Client: The target is a DUF5640 domain-containing protein from Dyadobacter. Its site is a stretch of strands and adjoining loops, and the binder is a nanobody, numbered sequentially along its chain.

Target sequence: MKQILIILLGFFIISCSGNSQGDSVKNKYVGEWDKVKGKASTLTIYEENDGLFLKYSKGDKYPLKFEKEGNYYSAVTGFGATPLLIENNVLEINGTKYQKR

Starting nanobody: EVQLVESGGGLVQPGGSLRLSCAASGSISDVIAMAWYRQAPGKGRELVAGITSGGSTKYADSVKGRFTISRDNAKNTLYLQMNSLRPEDTAVYYCAFIKIDYKRASVKTYWGQGTLVTVSS

Modelled complex:
């Protein structure tokens, strides 16, 4: 009985530590990114007040929301969210690919 | 603080057109998106059309091809051109401006008081 309760409390504590995984993922995103194909453009992902933000070179900015289930960030507009997916150090947003500078 | 005033609602026959306007005043810095929502009697508020500061648009399936969202940044005004109106478009239409909240890494939505659109023969 006491061993089972300790395991359950440990499980809840481990579940609450998801923020550490988010911090590790932040480092993959933070930086400046250059568009791989087509007309040159850039974007910046930066941290402010323990949150991540995306800024396009045109000046439009979006807060990023961490998606725990897929371990990735999405850009939030208030009427939708757009996944920011990183694979092999390439960032993809709506089919557009960026390489970290 | 942002204040929003909608106008352009009214009574119109099926197949008719209306143009809604939403004039914004106050602090509009860090607005990342603007949208029109609507609420029919007994229903929840639903997105009709949205436009991001980068110019990307989104439309509800029920209004695609009939409604057009646009904006005039110099006048801080959001528009909804509504063509080929149907009785099921009857609702109170609300303007929304979405601002980034840097402290919370989130957004805050500002709403107008709404403008009634009635489509009836």
């Amino acid at each position: 009985m006491k061993q089972i309760l300790i395991i359950l409390l440990g499980f809840f504590i481990i579940s609450c530590s998801g923020n550490s995984q988010g911090d590790s993922v932040k480092n993959k995103y933070v930086g400046e990114w250059d568009k791989v194909k087509g007309k040159a453009s850039t974007l910046t992902i930066y941290e402010e007040n323990d949150g991540l933000f995306l800024k396009y070179s045109k000046g439009d900015k979006y807060p990023l929301k961490f998606e725990k289930e897929g371990n990735y960030y999405s850009a939030v507009t208030g009427f939708g969210a757009t996944p920011l997916l990183i694979e092999n150090n390439v960032l993809e947003i709506n089919g557009t690919k960026y390489q970290k500078r | 603080e942002v204040q929003l005033v909608e106008s352009g609602g009214g009574l119109v026959q099926p197949g008719g057109s209306l143009r809604l306007s939403c004039a914004a005043s106050g602090s509009i810095s860090d607005v990342i998106a603007m949208a029109w929502y609507r609420q029919a009697p007994g229903k929840g508020r639903e997105l009709v059309a949205g436009i991001t500061s980068g110019g990307s648009t989104k439309y509800a399936d029920s209004v695609k091809g009939r409604f057009t969202i646009s904006r005039d940044n110099a006048k801080n005004t959001l528009y909804l051109q509504m063509n080929s109106l149907r009785p099921e478009d009857t609702a109170v239409y609300y303007c929304a401006f979405i601002k980034i909240d840097y402290k919370r890494a989130s957004v805050k939505t500002y709403w107008g008081q709404g403008t009634l659109v009635t489509v009836s023969s």

How do they meet?

Consultant: The binder's CDR3 loop lies across target F53, K61 and P63. CDR1 and CDR2 meet target Y62 and, with framework residue L47, gather around target F79. All structures and effects on binding here are a model's predictions, not measurements.

Client: Round 1 makes the substitutions I51Y and S53I in CDR2. Binder I51 only grazes target F79, and S53 brushes target D60 and Y62. What happens?

Consultant: Computed binding goes down sharply from the start, and the nanobody cannot be placed reliably. The larger side chains may crowd the loop, though neither can be blamed alone.

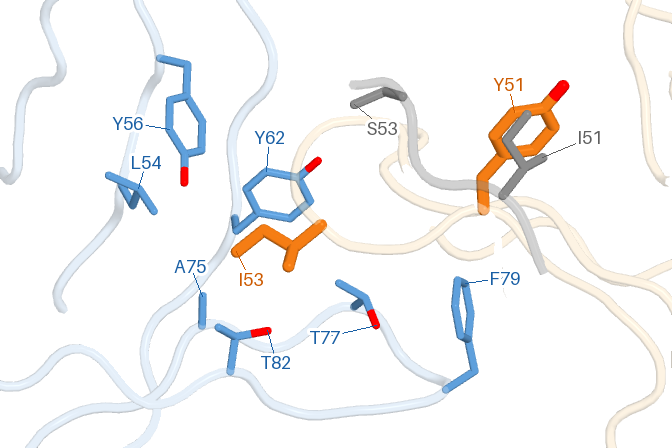
I51Y and S53I overlaid on the earlier pose near target Y62 and F79, with old side chains gray, new ones orange and target residues blue. In every panel, a dashed line is a polar contact in that particular model; only those that persist from model to model count as bonds in the text.

Client: Round 2 tries A35P, I98V and I100S on the starting design. A35 skims target F79, I98 rests on target G78, and I100 sits against target F53, K61, Y62 and P63.

Consultant: It scores far below the start, with no dependable pose. Serine probably gives up much of isoleucine's nonpolar contact, and proline could disturb the strand supporting CDR1.

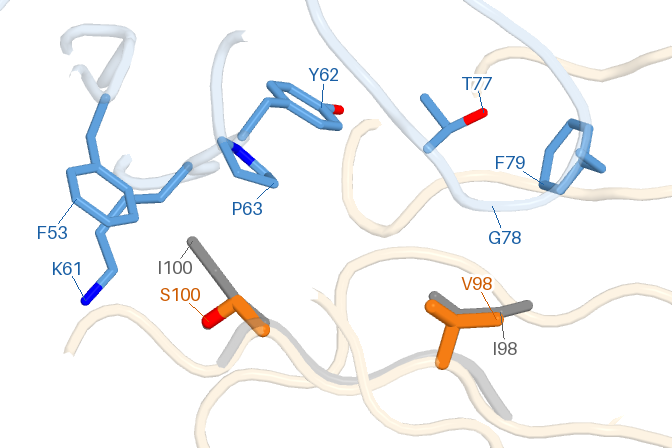
I100S and I98V superimposed on the earlier pose, beside target F53, P63 and G78.

Client: Round 3 combines T52Y, D101M and S106M. T52 leans on target Y62, D101 has no regular partner, and S106 just reaches target P63.

Consultant: These are predicted to impair binding severely, and the arrangement becomes uncertain. Tyrosine may be too large for threonine's space, but the methionines could also alter CDR3.

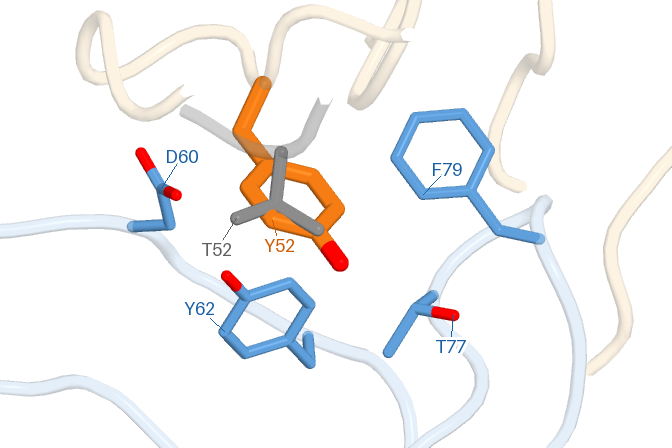
T52Y with target D60, Y62, T77 and F79.

Client: What about I98D, I100L and Y102F in round 4? I98 meets target G78, I100 covers the patch around target P63, and Y102 touches target F53 and hydrogen-bonds to target K61.

Consultant: Computed binding falls far below the start, leaving no trustworthy contacts to inspect. Aspartate may bury an unpaired charge, leucine changes the side chain's branching, and phenylalanine lacks tyrosine's hydrogen-bonding hydroxyl. Any of these could matter.

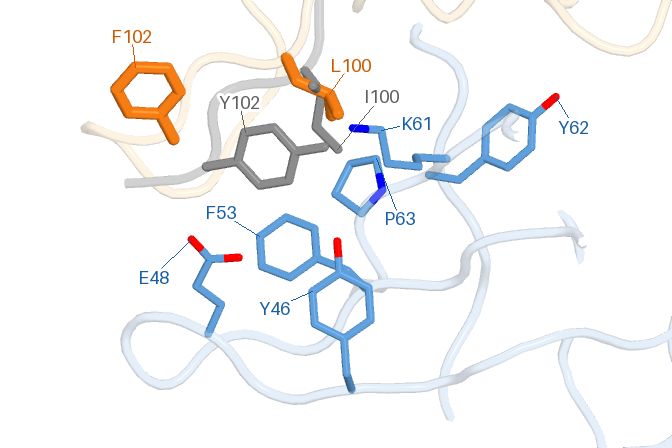
Y102F and I100L placed on the earlier pose, near target F53, K61 and P63.

Client: Round 5 brings D30T, I100R and K103R. D30 lightly contacts target K61, I100 lies against target F53 and K61 through P63, and K103 makes no lasting contact.

Consultant: The set is expected to hurt badly, and no clear pose emerges. A plausible cause is arginine bringing positive charge into a largely nonpolar contact beside target K61.

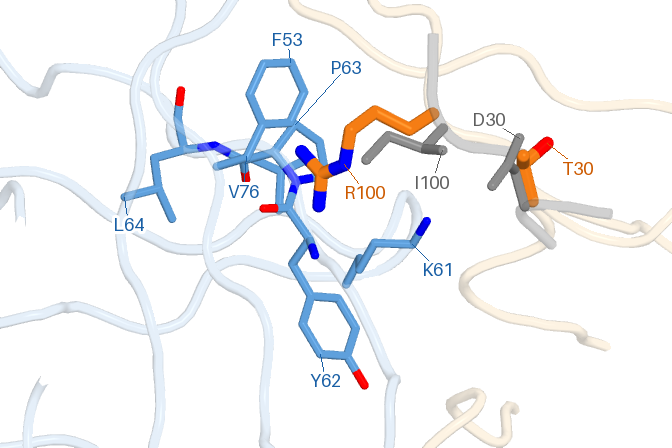
I100R and D30T laid over the earlier pose, with target F53, K61 and Y62.

Client: Round 6 has I32V, S53T and Y102R. I32 contacts target Y62 and T77, S53 grazes target D60 and Y62, and Y102 engages target F53 and K61.

Consultant: This scores far below the start, which remains the running best. Without a reliable pose, I can only suggest that arginine repels target K61 or that the shorter valine loosens the fit.

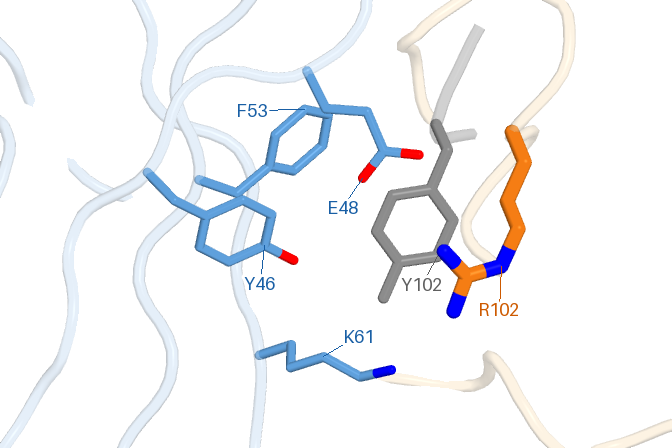
Y102R set on the earlier pose among target E48, F53 and K61.

Client: Round 7 tries G55L, Y102E and V107T. G55 has no stable contact, Y102 lies against target F53 and K61, and V107 touches target P63 and V76.

Consultant: Computed binding goes up greatly, making this the running best. Binder L55 nestles against target Y56, Y62 and T82, with a backbone hydrogen bond to target N94. Binder E102 keeps both partners and forms a salt bridge with target K61, despite the like charge of target E48 nearby. Binder T107 retains target P63, and binder S53 gains a hydrogen bond to target D60. The new nonpolar contact and charge pair are the likely contributors, but they arrive together.

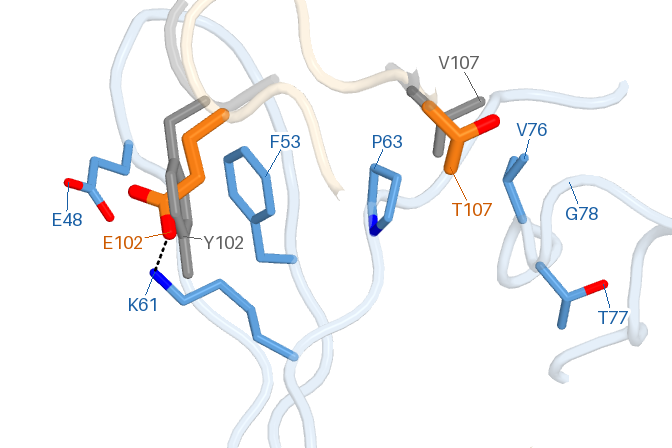
Y102E and V107T with target E48, F53, K61 and P63.

Client: Round 8 adds G54R and I98F to that design. G54 has no consistent partner, while I98 rests on target G78.

Consultant: The pair is predicted to improve binding, and both carry forward. Binder R54 lies along target Y56 and hydrogen-bonds to the backbone of target K58. Binder F98 reaches target F79 as well as G78. The added coverage may outweigh binder T107 losing its contact with target P63.

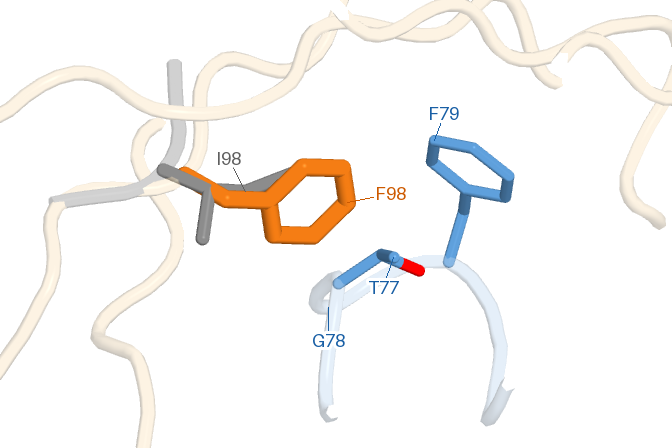
I98F beside target T77, G78 and F79.

Client: Round 9 restores starting residues with R54G, L55G and E102Y. R54 touches target Y56 and K58, L55 meets target Y56, Y62, T82 and N94, and E102 pairs with target K61.

Consultant: It scores below the running best. Binder G54 only skims target D60 and Y62, G55 has no steady partner, and Y102 contacts target F53 and K61 without a salt bridge. Losing both the CDR2 packing and the charge pair probably explains the drop.

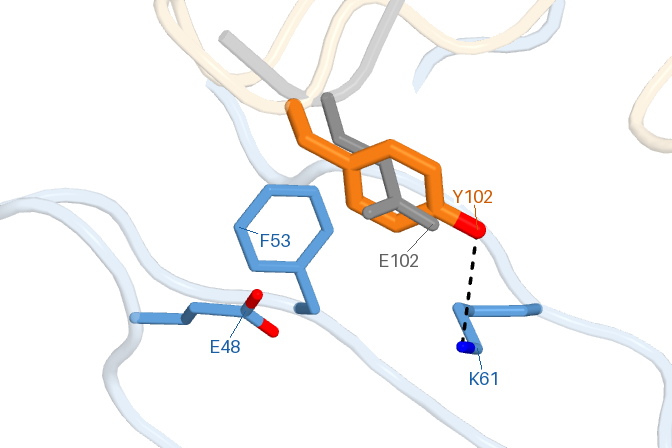
E102Y near target E48, F53 and K61.

Client: Round 10 applies I32V and L55G to the round 8 design. I32 touches target D60 and has a backbone hydrogen bond to target Y62, while L55 covers the patch at target Y56.

Consultant: Computed binding goes down. Binder V32 touches target Y62 and T77 but lacks that hydrogen bond, and glycine leaves the patch vacant. That again suggests leucine is useful, although valine may share the blame.

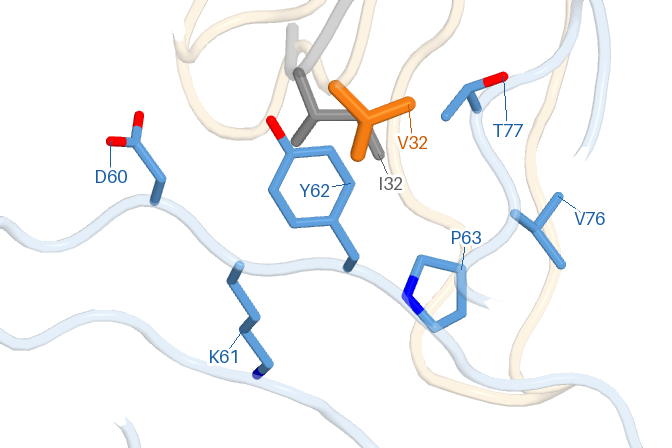
I32V with target D60, Y62 and T77.

Client: Round 11 pairs F98E with E102Y. F98 lies on target G78 and F79, and E102 makes the salt bridge to target K61.

Consultant: Together they are expected to hurt greatly. Binder E98 touches target T77 and hydrogen-bonds to the backbone of target G78, but loses target F79. Binder Y102 rests only on target F53. The new hydrogen bonding seems a poor trade for aromatic packing and a salt bridge.

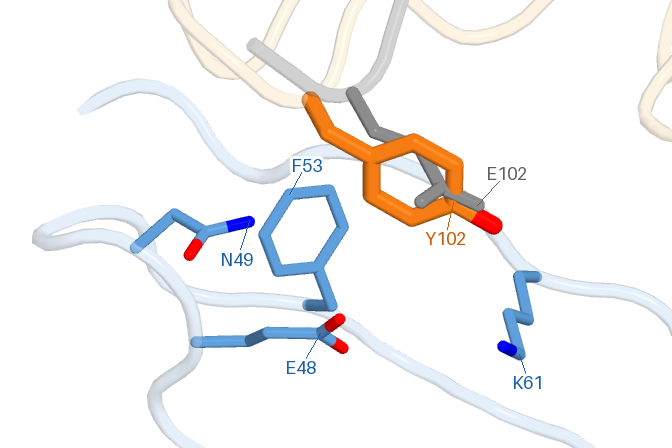
E102Y alongside target E48, N49, F53 and K61.

Client: Round 12 makes R54D, F98I and R104P. R54 contacts target Y56 and the backbone of target K58, F98 covers target G78 and F79, and R104 has no regular partner.

Consultant: This scores above the running best and replaces it. Binder D54 fits against target Y56, G59 and Y62, hydrogen-bonding to Y62 and to the backbone of target D60. Those bonds may outweigh the like charge of D60. Binder I98 keeps only target G78, while binder T107 regains target P63. Binder P104 has no steady partner, so contacts cannot explain any part it plays.

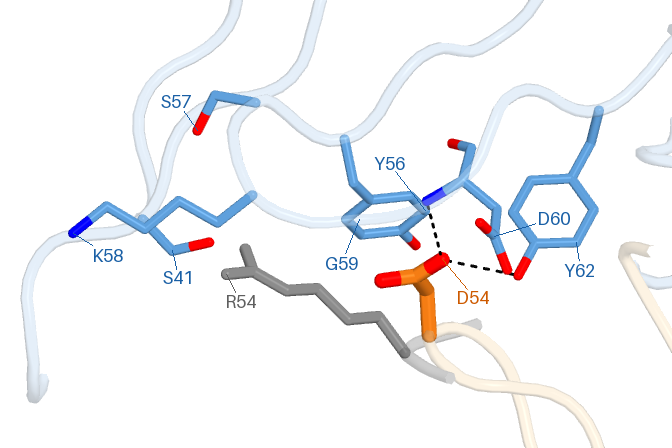
R54D among target Y56, G59, D60 and Y62.

Client: From there, round 13 tries L55A, I98F and T107A. L55 sits against target Y56, Y62 and T82, I98 against target G78, and T107 against target P63, V76 and G78.

Consultant: Computed binding drops steeply, and the placement is unreliable. Since F98 appears in an earlier running best, I suspect the alanines, which trim contacting side chains in separate loops.

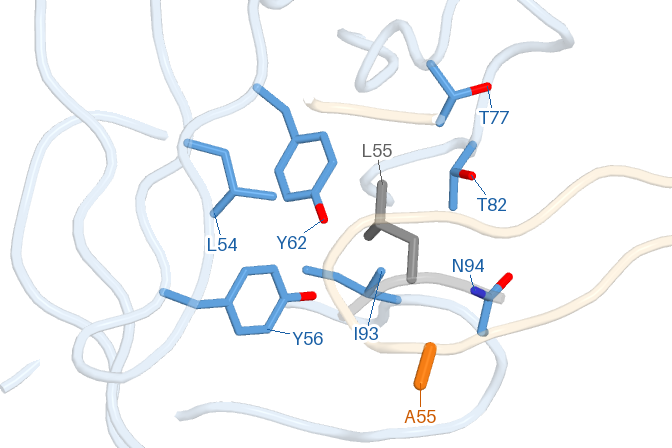
L55A overlaid on the earlier pose, facing target Y56, Y62 and T82.

Client: Round 14 is L55E with I100M. L55 touches the rings of target Y56 and Y62, and I100 contacts target F53, K61, Y62 and P63.

Consultant: The variant scores far below the running best, with no convincing pose. Glutamate may be costly to bury against those rings, and flexible methionine may fit less snugly than branched isoleucine.

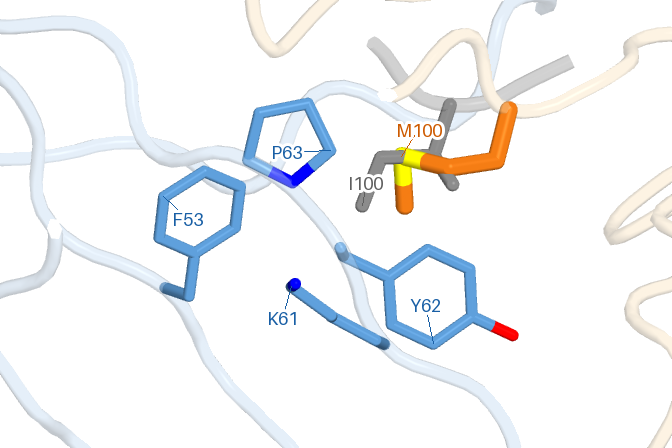
I100M with target F53, K61, Y62 and P63.

Client: Round 15 combines S53D, L55Y and T107V. S53 hydrogen-bonds to target D60, L55 occupies the patch at target Y56, and T107 meets target P63, V76 and G78.

Consultant: They are predicted to impair binding heavily, and the geometry is left in doubt. Aspartate here could repel target D60, while tyrosine may overfill leucine's space.

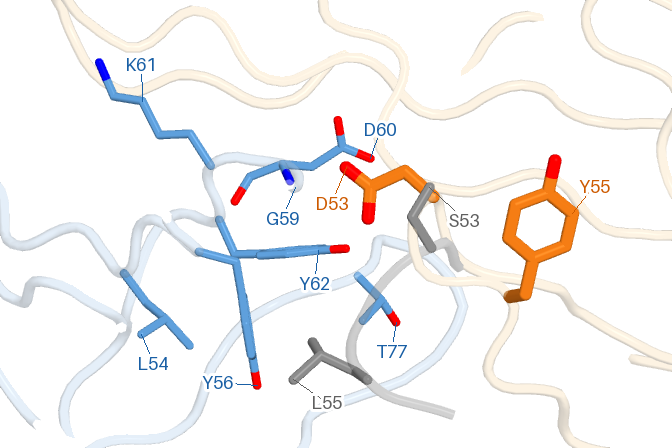
L55Y and S53D superimposed on the earlier pose, near target Y56, D60 and Y62.

Client: Round 16 brings L55P, S56N and I98T. Besides its packing, L55 has a backbone hydrogen bond to target N94. S56 brushes target F79 and N94, and I98 touches target G78.

Consultant: Computed binding goes down sharply, with no secure placement. Proline restricts the backbone and lacks an amide hydrogen, so it may distort CDR2. Threonine could also weaken the nonpolar contact with target G78.

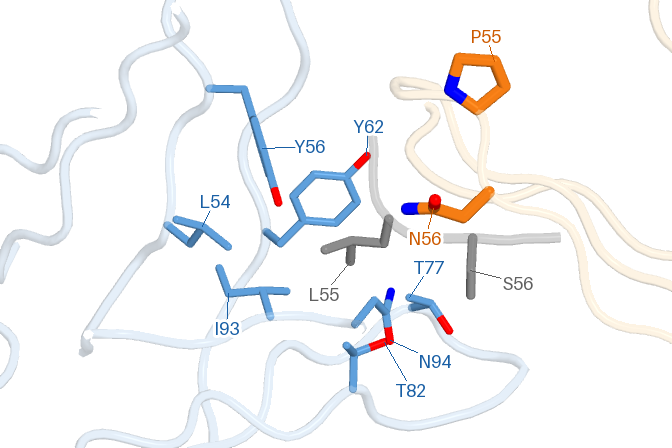
L55P and S56N laid onto the earlier pose, beside target Y56, T82 and N94.

Client: Which design is best overall?

Consultant: The round 12 design, which scores far above the start and has a confidently predicted interface. It carries G54D, G55L, Y102E, R104P and V107T.

Its sequence: EVQLVESGGGLVQPGGSLRLSCAASGSISDVIAMAWYRQAPGKGRELVAGITSDLSTKYADSVKGRFTISRDNAKNTLYLQMNSLRPEDTAVYYCAFIKIDEKPASTKTYWGQGTLVTVSS

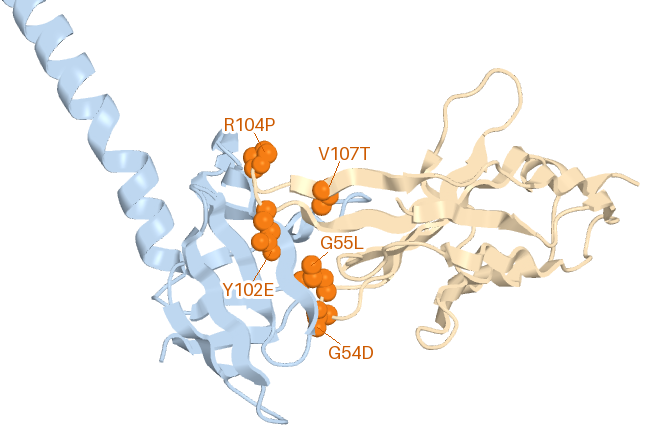
The whole final complex, with the target pale blue, the binder pale orange and side chains that differ from the start as orange spheres.

Client: So what does this target want from a binder?

Consultant: The predictions favor medium-sized nonpolar side chains on its aromatic patches: binder L55 against target Y56 and Y62, and binder I100 against target F53, Y62 and P63. Binder I32 and T52 also flank target Y62, while binder A33, A35, L47 and K58 surround target F79. Binder position 98 accepts isoleucine or phenylalanine beside target G78.

Around these, they favor well-placed polar groups: binder E102 pairing with target K61, and binder S53 and D54 hydrogen-bonding around target D60 and Y62. Binder T107 adds a compact contact with target P63 and V76.

They disfavor replacing binder I100, shrinking, enlarging or charging L55, putting acids at 53 or 98, adding bulk at 51 through 53, and placing proline at 35 or 55. Every round changes several residues, so these preferences are inferences from combinations.